# Engineering a minibinder against a Streptomyces GCN5 family acetyltransferase

The target was a GCN5 family acetyltransferase from Streptomyces.

Target sequence: MALRDETLTRTRQASPDDLWPVNELHERCSARSRLLRYQRAKDRLTEREWRLLSDPARGWTFLTHPKDASDHIIGITHLMRLPDEPGAVELAMLVEDAWQSKGLGTALTLRAVALAQATGQHTLMASVLAVNHRALALVRRVCPSCTVAEGGERTFRMRL

Starting binder sequence: MNEEYIVILKDEDGEAEFILLASYDEDGNLVATLPYAAKDVTEEEREELKEEAIQIVEDFESQ

Modelled complex:
Amino acid sequence: MALRDETLTRTRQASPDDLWPVNELHERCSARSRLLRYQRAKDRLTEREWRLLSDPARGWTFLTHPKDASDHIIGITHLMRLPDEPGAVELAMLVEDAWQSKGLGTALTLRAVALAQATGQHTLMASVLAVNHRALALVRRVCPSCTVAEGGERTFRMRL
Amino acid sequence: MNEEYIVILKDEDGEAEFILLASYDEDGNLVATLPYAAKDVTEEEREELKEEAIQIVEDFESQ
Repeated sequence: MALRDETLTRTRQASPDDLWPVNELHERCSARSRLLRYQRAKDRLTEREWRLLSDPARGWTFLTHPKDASDHIIGITHLMRLPDEPGAVELAMLVEDAWQSKGLGTALTLRAVALAQATGQHTLMASVLAVNHRALALVRRVCPSCTVAEGGERTFRMRL
Repeated sequence: MNEEYIVILKDEDGEAEFILLASYDEDGNLVATLPYAAKDVTEEEREELKEEAIQIVEDFESQ
């Protein structure tokens, strides 16, 4: 019978030069995964969009890949500053469908919390569609005390 | 610049049991933290899990 398995990935800071592997990830994602991430249809990112998302002044963007395939991006994590709320950052993630349900989403969320704390942020937020049951379960696992607003989109706030 | 290994240790059912983060400190030493455990762990067990994660990364890097 199988014993405990391990998964090893690496996460690195994104740069403007990463647009191509980032869009390869989008192409491999299902339309549903992209819809749940962007809350609208979105096939790929433009160069302008990626430059804004990878701008260190706007926050942090990290790319995750399997341990031995650095150009095979399987996850993107954004911690973006909220322009109207200094000291608050918003978490957004996209994980390739084949890599979902392996604990990676939980790991990336916990890493994002640690980074937000280490950089002095007081609030971490996430907005999740109500039909995104996996993301809702992840939020409950990471922050059991987080309040859930009613509606089609749920906003979670974690005091750090 | 914030490069980091993520080590997910799964239980017998395939669920994430422990999640460890490992990265190099200023002196070049590989260090780990244990931000998630599905069950309570003693301080001794916590340190053992960190060492296990470090060994997994070191074994990979030595290939």

All structures and mutational effects described here came from computation, not from experiment.

## The binder's helix and strands

In round 1, F60R was predicted to weaken the interaction with the target. F60, on the binder's helix, had rested against target L8 and K67. Arginine kept both contacts and added a salt bridge to target E6, while binder N2 gained a hydrogen bond to target Q13. These additions apparently did not make up for the aromatic ring, and the starting sequence remained the working design.

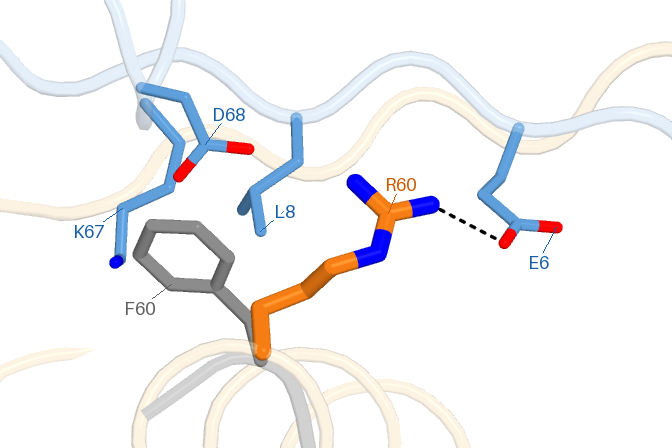
F60R is shown with the old side chain in gray, the new one in orange, and target E6, L8, K67 and D68 in blue. Only one of the repeated predictions is pictured each time, with dashes for its possible hydrogen bonds; only those that persist from model to model count as bonds in the text.

In round 2, incorporating I6V/D11S/F60Y reduced the predicted affinity. On the binder's first strand, I6 had formed a backbone hydrogen bond with target T9 and touched target A107 and L108, whereas the loop residue D11 had no stable partner. The variant could not be placed reliably on the target, and no single mutation could be blamed. All three were discarded.

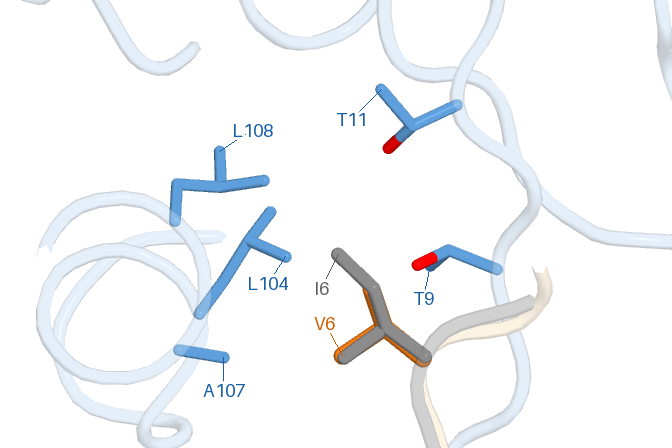
I6V is shown with target T9, T11, L104, A107 and L108.

In round 3, E3D/K10Y/I54K rendered the modelled binder far less potent and was rejected. Binder E3 had formed a salt bridge with target R10, binder K10 had paired with target D5 through the backbone, and binder I54 had made no lasting contact. The variant's binding geometry was uncertain, so the contacts could not explain the loss.

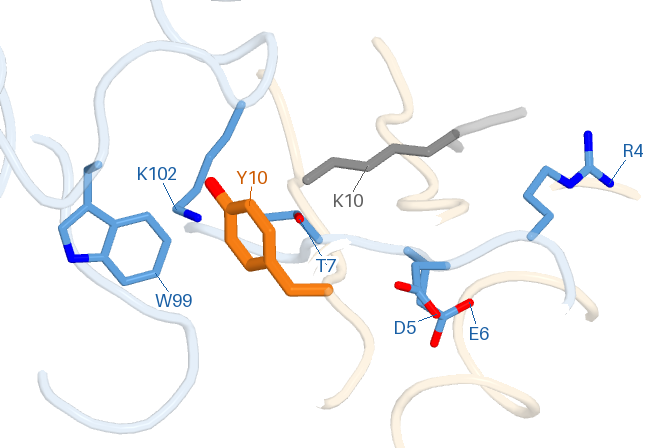
K10Y is shown with target R4, D5, E6, T7 and K102, with the variant superimposed on the earlier design's pose.

In round 4, Y5S/I19L/F60G made the binder far inferior to the working design in predicted binding. Binder Y5 and F60 had both covered target L8, and binder I19 had lain against target T106 and A107. No dependable complex emerged, and the set was dropped. Removing two rings and putting flexible glycine in a helix were plausible causes, although neither was isolated.

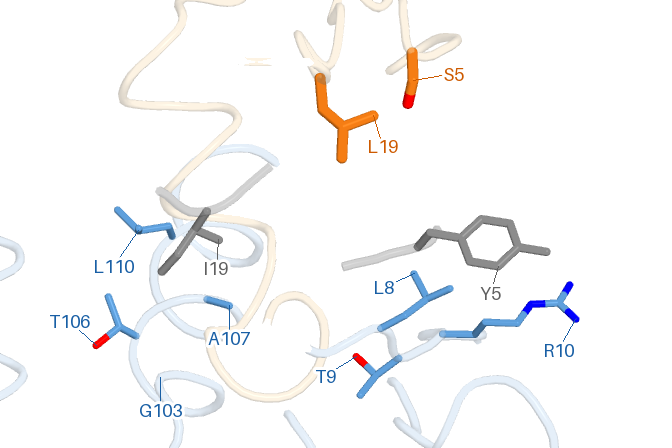
I19L and Y5S are shown with target L8, R10, T106 and A107, with the variant overlaid on the earlier design's pose.

In round 5, the computed interaction between the target and the I8Y variant suffered greatly. Binder I8 had paired with the backbone of target T7 and tucked against target G103 and L104. The variant had no trustworthy placement, leaving the cause unresolved, and isoleucine stayed.

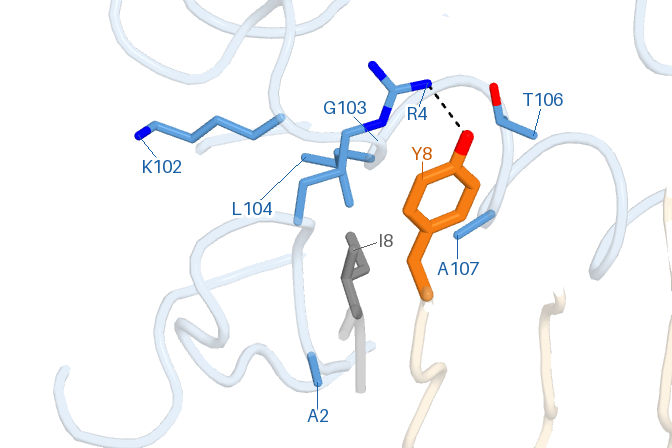
I8Y is shown with target A2, R4, K102, G103, L104 and A107.

In round 6, introducing V57F lowered the expected affinity. This helix position went from grazing target L8 to grazing target K67, so the larger side chain gained little. Binder K10 also came close to target K102, where the two positive charges may have repelled each other. Valine was retained.

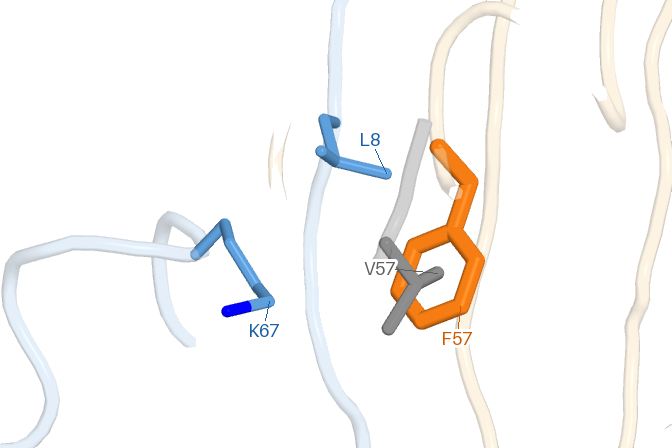
V57F is shown beside target L8 and K67.

In round 7, I19V left the binder less potent in the prediction and was set aside. On the second strand, valine still reached target A107 but no longer touched target T106. Although binder Y36 picked up a contact with T106, the longer isoleucine seemed to cover this target helix better.

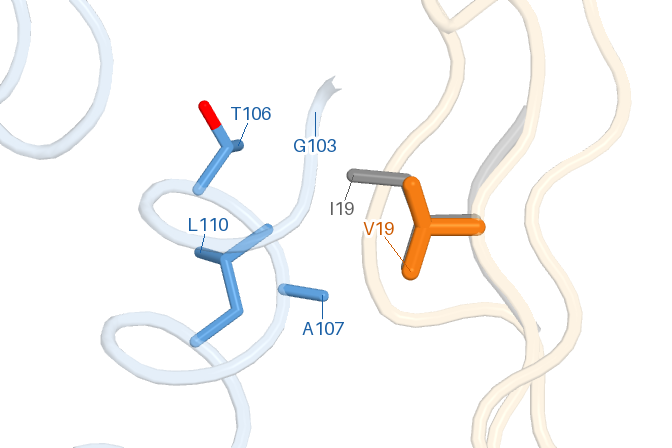
I19V is shown against target G103, T106, A107 and L110.

## A loop outside the contact surface

In round 8, K39R made the binder far superior to the working design in computed binding. Neither lysine nor arginine at this loop position touched the target consistently, so direct contacts did not explain the gain. The K39R variant became the working design.

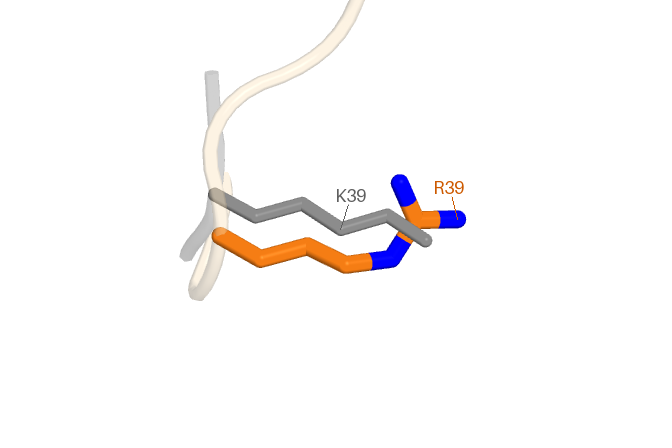
K39R is shown with no target residue near enough to be drawn.

## The paired strands and their neighbors

In round 9, the predicted interaction with the I6L/F18Y/L49I variant deteriorated sharply. Binder L6 preserved the contacts with target T9, A107 and L108. Binder Y18 settled against target R4, which phenylalanine had only brushed, while position 49 lost its faint contact with that arginine. These modest shifts did not account for so large a loss, and none of the mutations was kept.

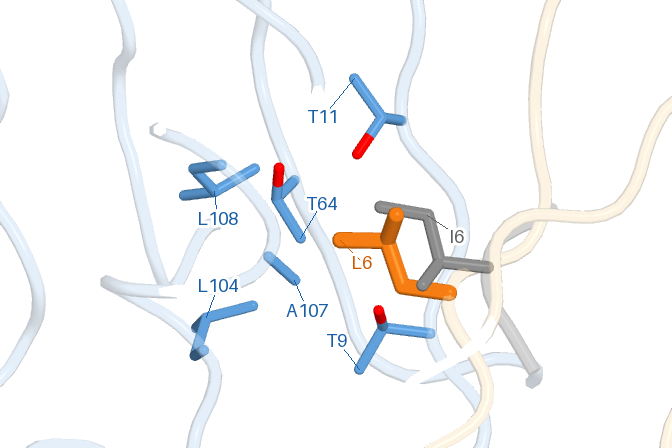
I6L is shown among target T9, T11, T64, L104, A107 and L108.

In round 10, incorporating K10Y alone greatly boosted the predicted affinity. In the working design, lysine had contacted target D5 and hydrogen-bonded to target T7. Tyrosine preserved these interactions, spread across target E6, T7 and K102, and hydrogen-bonded to the K102 backbone. Its broad, uncharged ring and polar tip probably suited a site flanked by both acidic and basic residues.

Elsewhere, binder E4 gained packing against target R111, while binder I6 and I8 lost touch with target L108 and L104, respectively. K10Y joined K39R in the working design. It had also been part of the rejected set in round 3, a reminder that a combined result could not be assigned to each member.

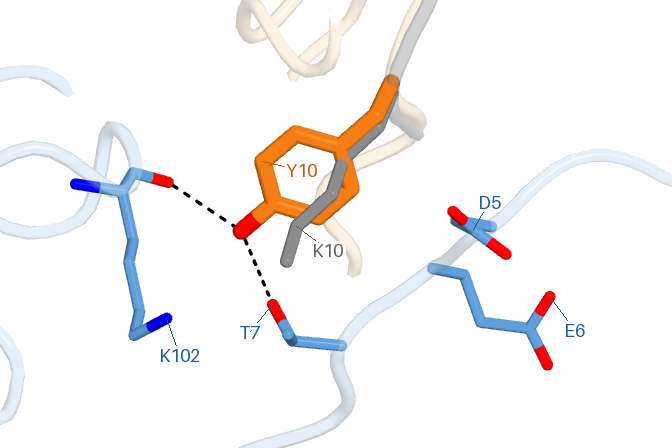
K10Y is shown with target D5, E6, T7 and K102.

## The surface around target L8 and R10

In round 11, Y5N rendered the binder less potent in the model. Like tyrosine, asparagine touched target L8 and R10, and it added a hydrogen bond to the latter. Binder E61 also formed a salt bridge with target R10, and binder F60 reached target D68. The lost ring surface seemed to matter more than these gains, and Y5 stayed.

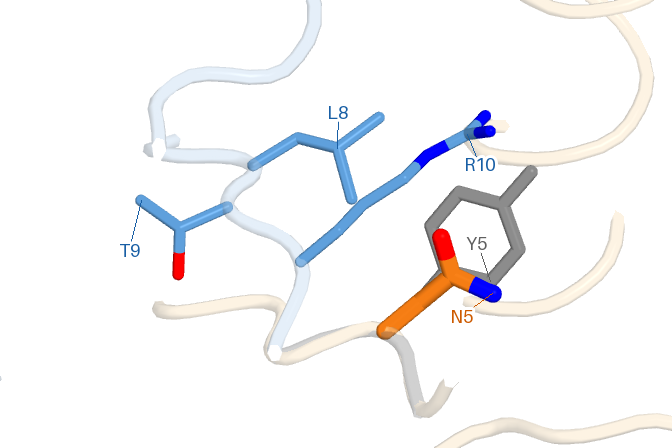
Y5N is shown over target L8, T9 and R10.

In round 12, Y5Q made the binder markedly inferior to the working design in predicted binding. Glutamine left target L8 and R10 for target K67. New contacts from binder Y36 to target R141 and binder F60 to target D68 apparently could not offset the reduced cover of the target strand. The mutation was discarded.

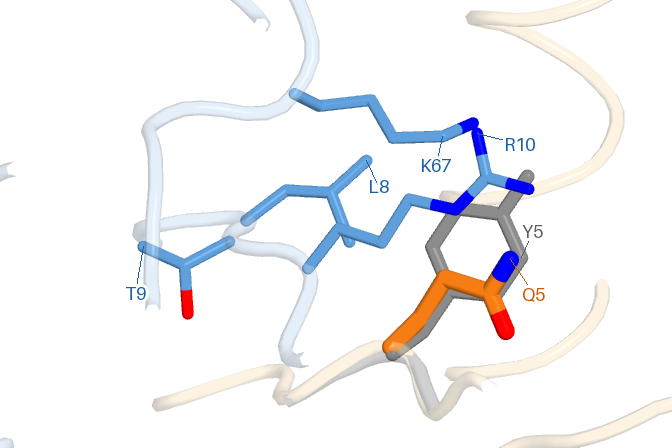
Y5Q is shown with target L8, T9, R10 and K67.

In round 13, the modelled interaction between the target and the Y5M variant suffered. Methionine maintained contact with target L8 and R10, and the salt bridge from binder E61 to target R10 reappeared. Tyrosine was kept, and the three replacements together suggested that a flat ring fitted against leucine and arginine better than an amide or a flexible nonpolar chain.

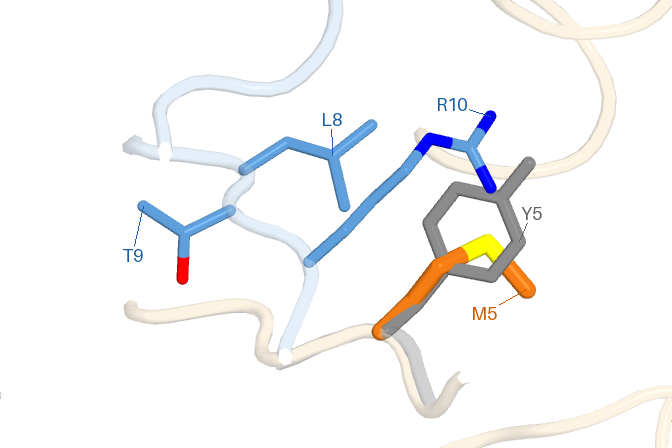
Y5M is shown beside target L8, T9 and R10.

## Between the target strand and the K102 loop

In round 14, introducing Y10E sharply reduced the computed affinity. Glutamate kept the hydrogen bonds to target D5 and T7 and formed a salt bridge with target K102, but it gave up most of the ring's packing and brought negative charge close to D5. Packing of binder E4 against target R111 and binder I8 against target G103 also disappeared. Repulsion and lost surface probably outweighed the salt bridge, and Y10 remained.

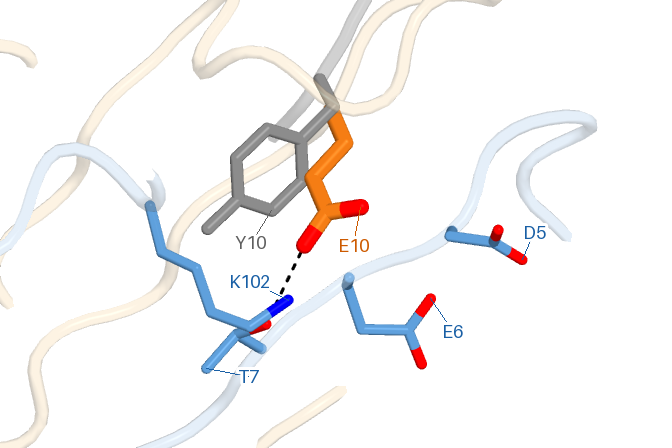
Y10E is shown among target D5, E6, T7 and K102.

In round 15, I8Y left the predicted potency about the same. Tyrosine retained the contacts with target T7 and G103, extended over target T9, L104 and A107, and hydrogen-bonded to T9. Binder I19 and Y36 also gained contacts, but binder Y10 lost its hydrogen bond to target T7 and binder E4 its packing against target R111. Gains and losses may have cancelled, and I8 was retained. The contrast with round 5 suggested that this mutation's effect depended on the rest of the binder, which now carried K10Y/K39R.

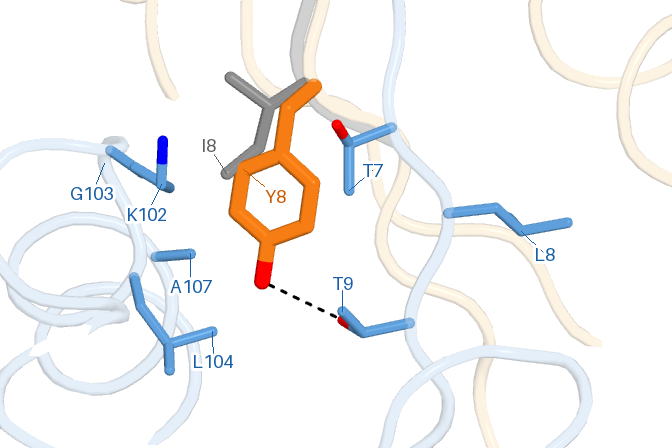
I8Y is shown with target T7, T9, G103, L104 and A107.

In round 16, I8Q made the binder inferior to the working design in expected affinity. Glutamine kept the strand pairing and hydrogen-bonded to the backbone of target K102, but it no longer lay against target G103. Binder I6 and E4 also lost packing against target A107 and R111, respectively. A polar bond appeared to be a poor exchange for that close fit, and the mutation was rejected.

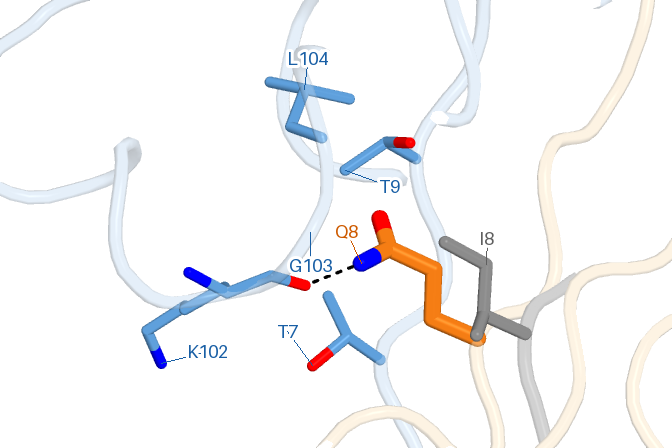
I8Q is shown near target T7, T9, K102, G103 and L104.

## The target helix at A107 and R111

In round 17, the predicted interaction with the E4Q variant weakened greatly. Glutamine still paired with the backbone of target T11 and lay against target R111, but a hydrogen bond replaced the salt bridge to that arginine. Binder Y36 also lost contact with target L110. Negative charge seemed useful near this basic part of the target, and E4 stayed.

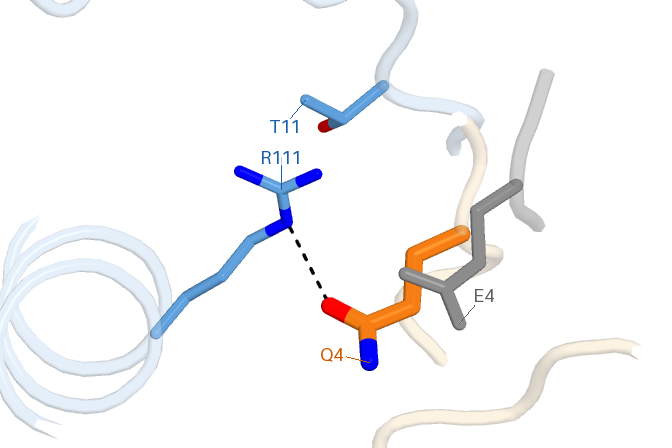
E4Q is shown with target T11 and R111.

In round 18, incorporating I6S caused a large drop in modelled affinity. The backbone hydrogen bond to target T9 survived, but serine did not reach target A107, and binder Y36 again parted from target L110. A small polar side chain probably left this nonpolar site underfilled. Isoleucine was retained.

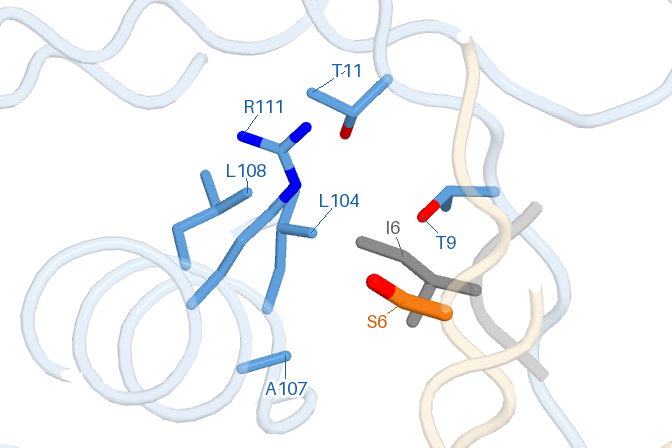
I6S is shown among target T9, T11, L104, A107, L108 and R111.

## The target's N-terminal segment

In round 19, E15N/V41I/E52R rendered the binder more potent in the prediction. Of the binder's loop residues, N15 made no stable contact, like the glutamate before it, and I41 newly brushed target M1. On the helix, E52R exchanged a salt bridge with target R4 for packing against target L3, plausibly through arginine's long aliphatic stem.

Binder L9 likewise shifted from target R4 to L3, and binder Y10 gained a backbone hydrogen bond with target R4. Farther along, binder E4 lost its packing and salt bridge with target R111 and settled against target T11. The extended strand pairing may have helped, but no single mutation could be credited. All three entered the working design.

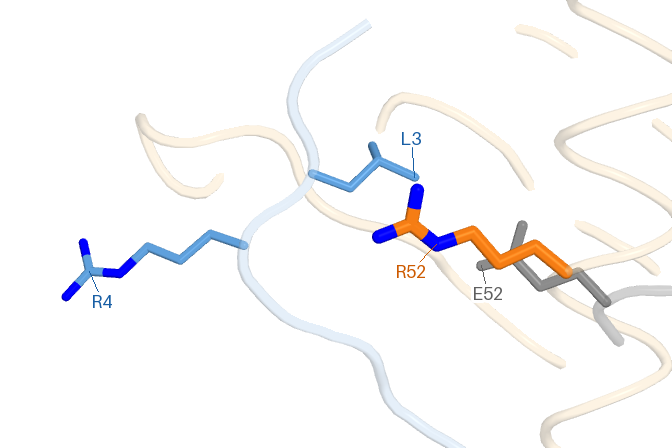
E52R is shown beside target L3 and R4.

## What the target wants from a binder

The best design carried K10Y/E15N/K39R/V41I/E52R. It had a confidently modelled interface and was predicted to bind far better than the starting design.

Final binder sequence: MNEEYIVILYDEDGNAEFILLASYDEDGNLVATLPYAARDITEEEREELKERAIQIVEDFESQ

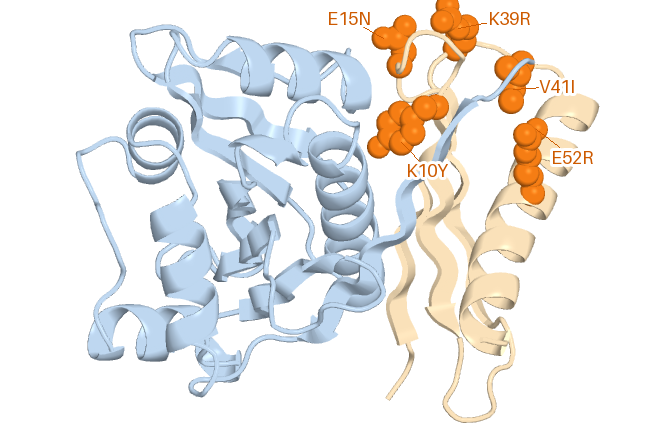
The whole final complex is shown with the target in pale blue, the binder in pale orange, and the side chains that differ from the start as orange spheres.

The predictions favored a binder strand whose positions 4, 6, 8 and 10 paired with the target backbone from T11 to R4. Along it, they preferred tyrosine at position 10, between the target strand and K102, and at position 5, over target L8 and R10. Isoleucine suited position 6 against target A107, and position 8 called for a side chain able to pack against target G103, with tyrosine matching isoleucine only in the later background. Glutamate was preferred to glutamine at position 4, although its salt bridge was absent from the final complex.

Beyond that strand, the predictions favored binder I19 against target T106 and A107, and binder F60 against target L8 and K67. They also favored binder R39, for reasons the contacts did not reveal, and E15N/V41I/E52R as a group. They disfavored shortening the nonpolar side chains at positions 6 and 19, placing an acid beside target D5, and trading the packing at positions 5, 8, 10 or 60 for a new hydrogen bond or salt bridge.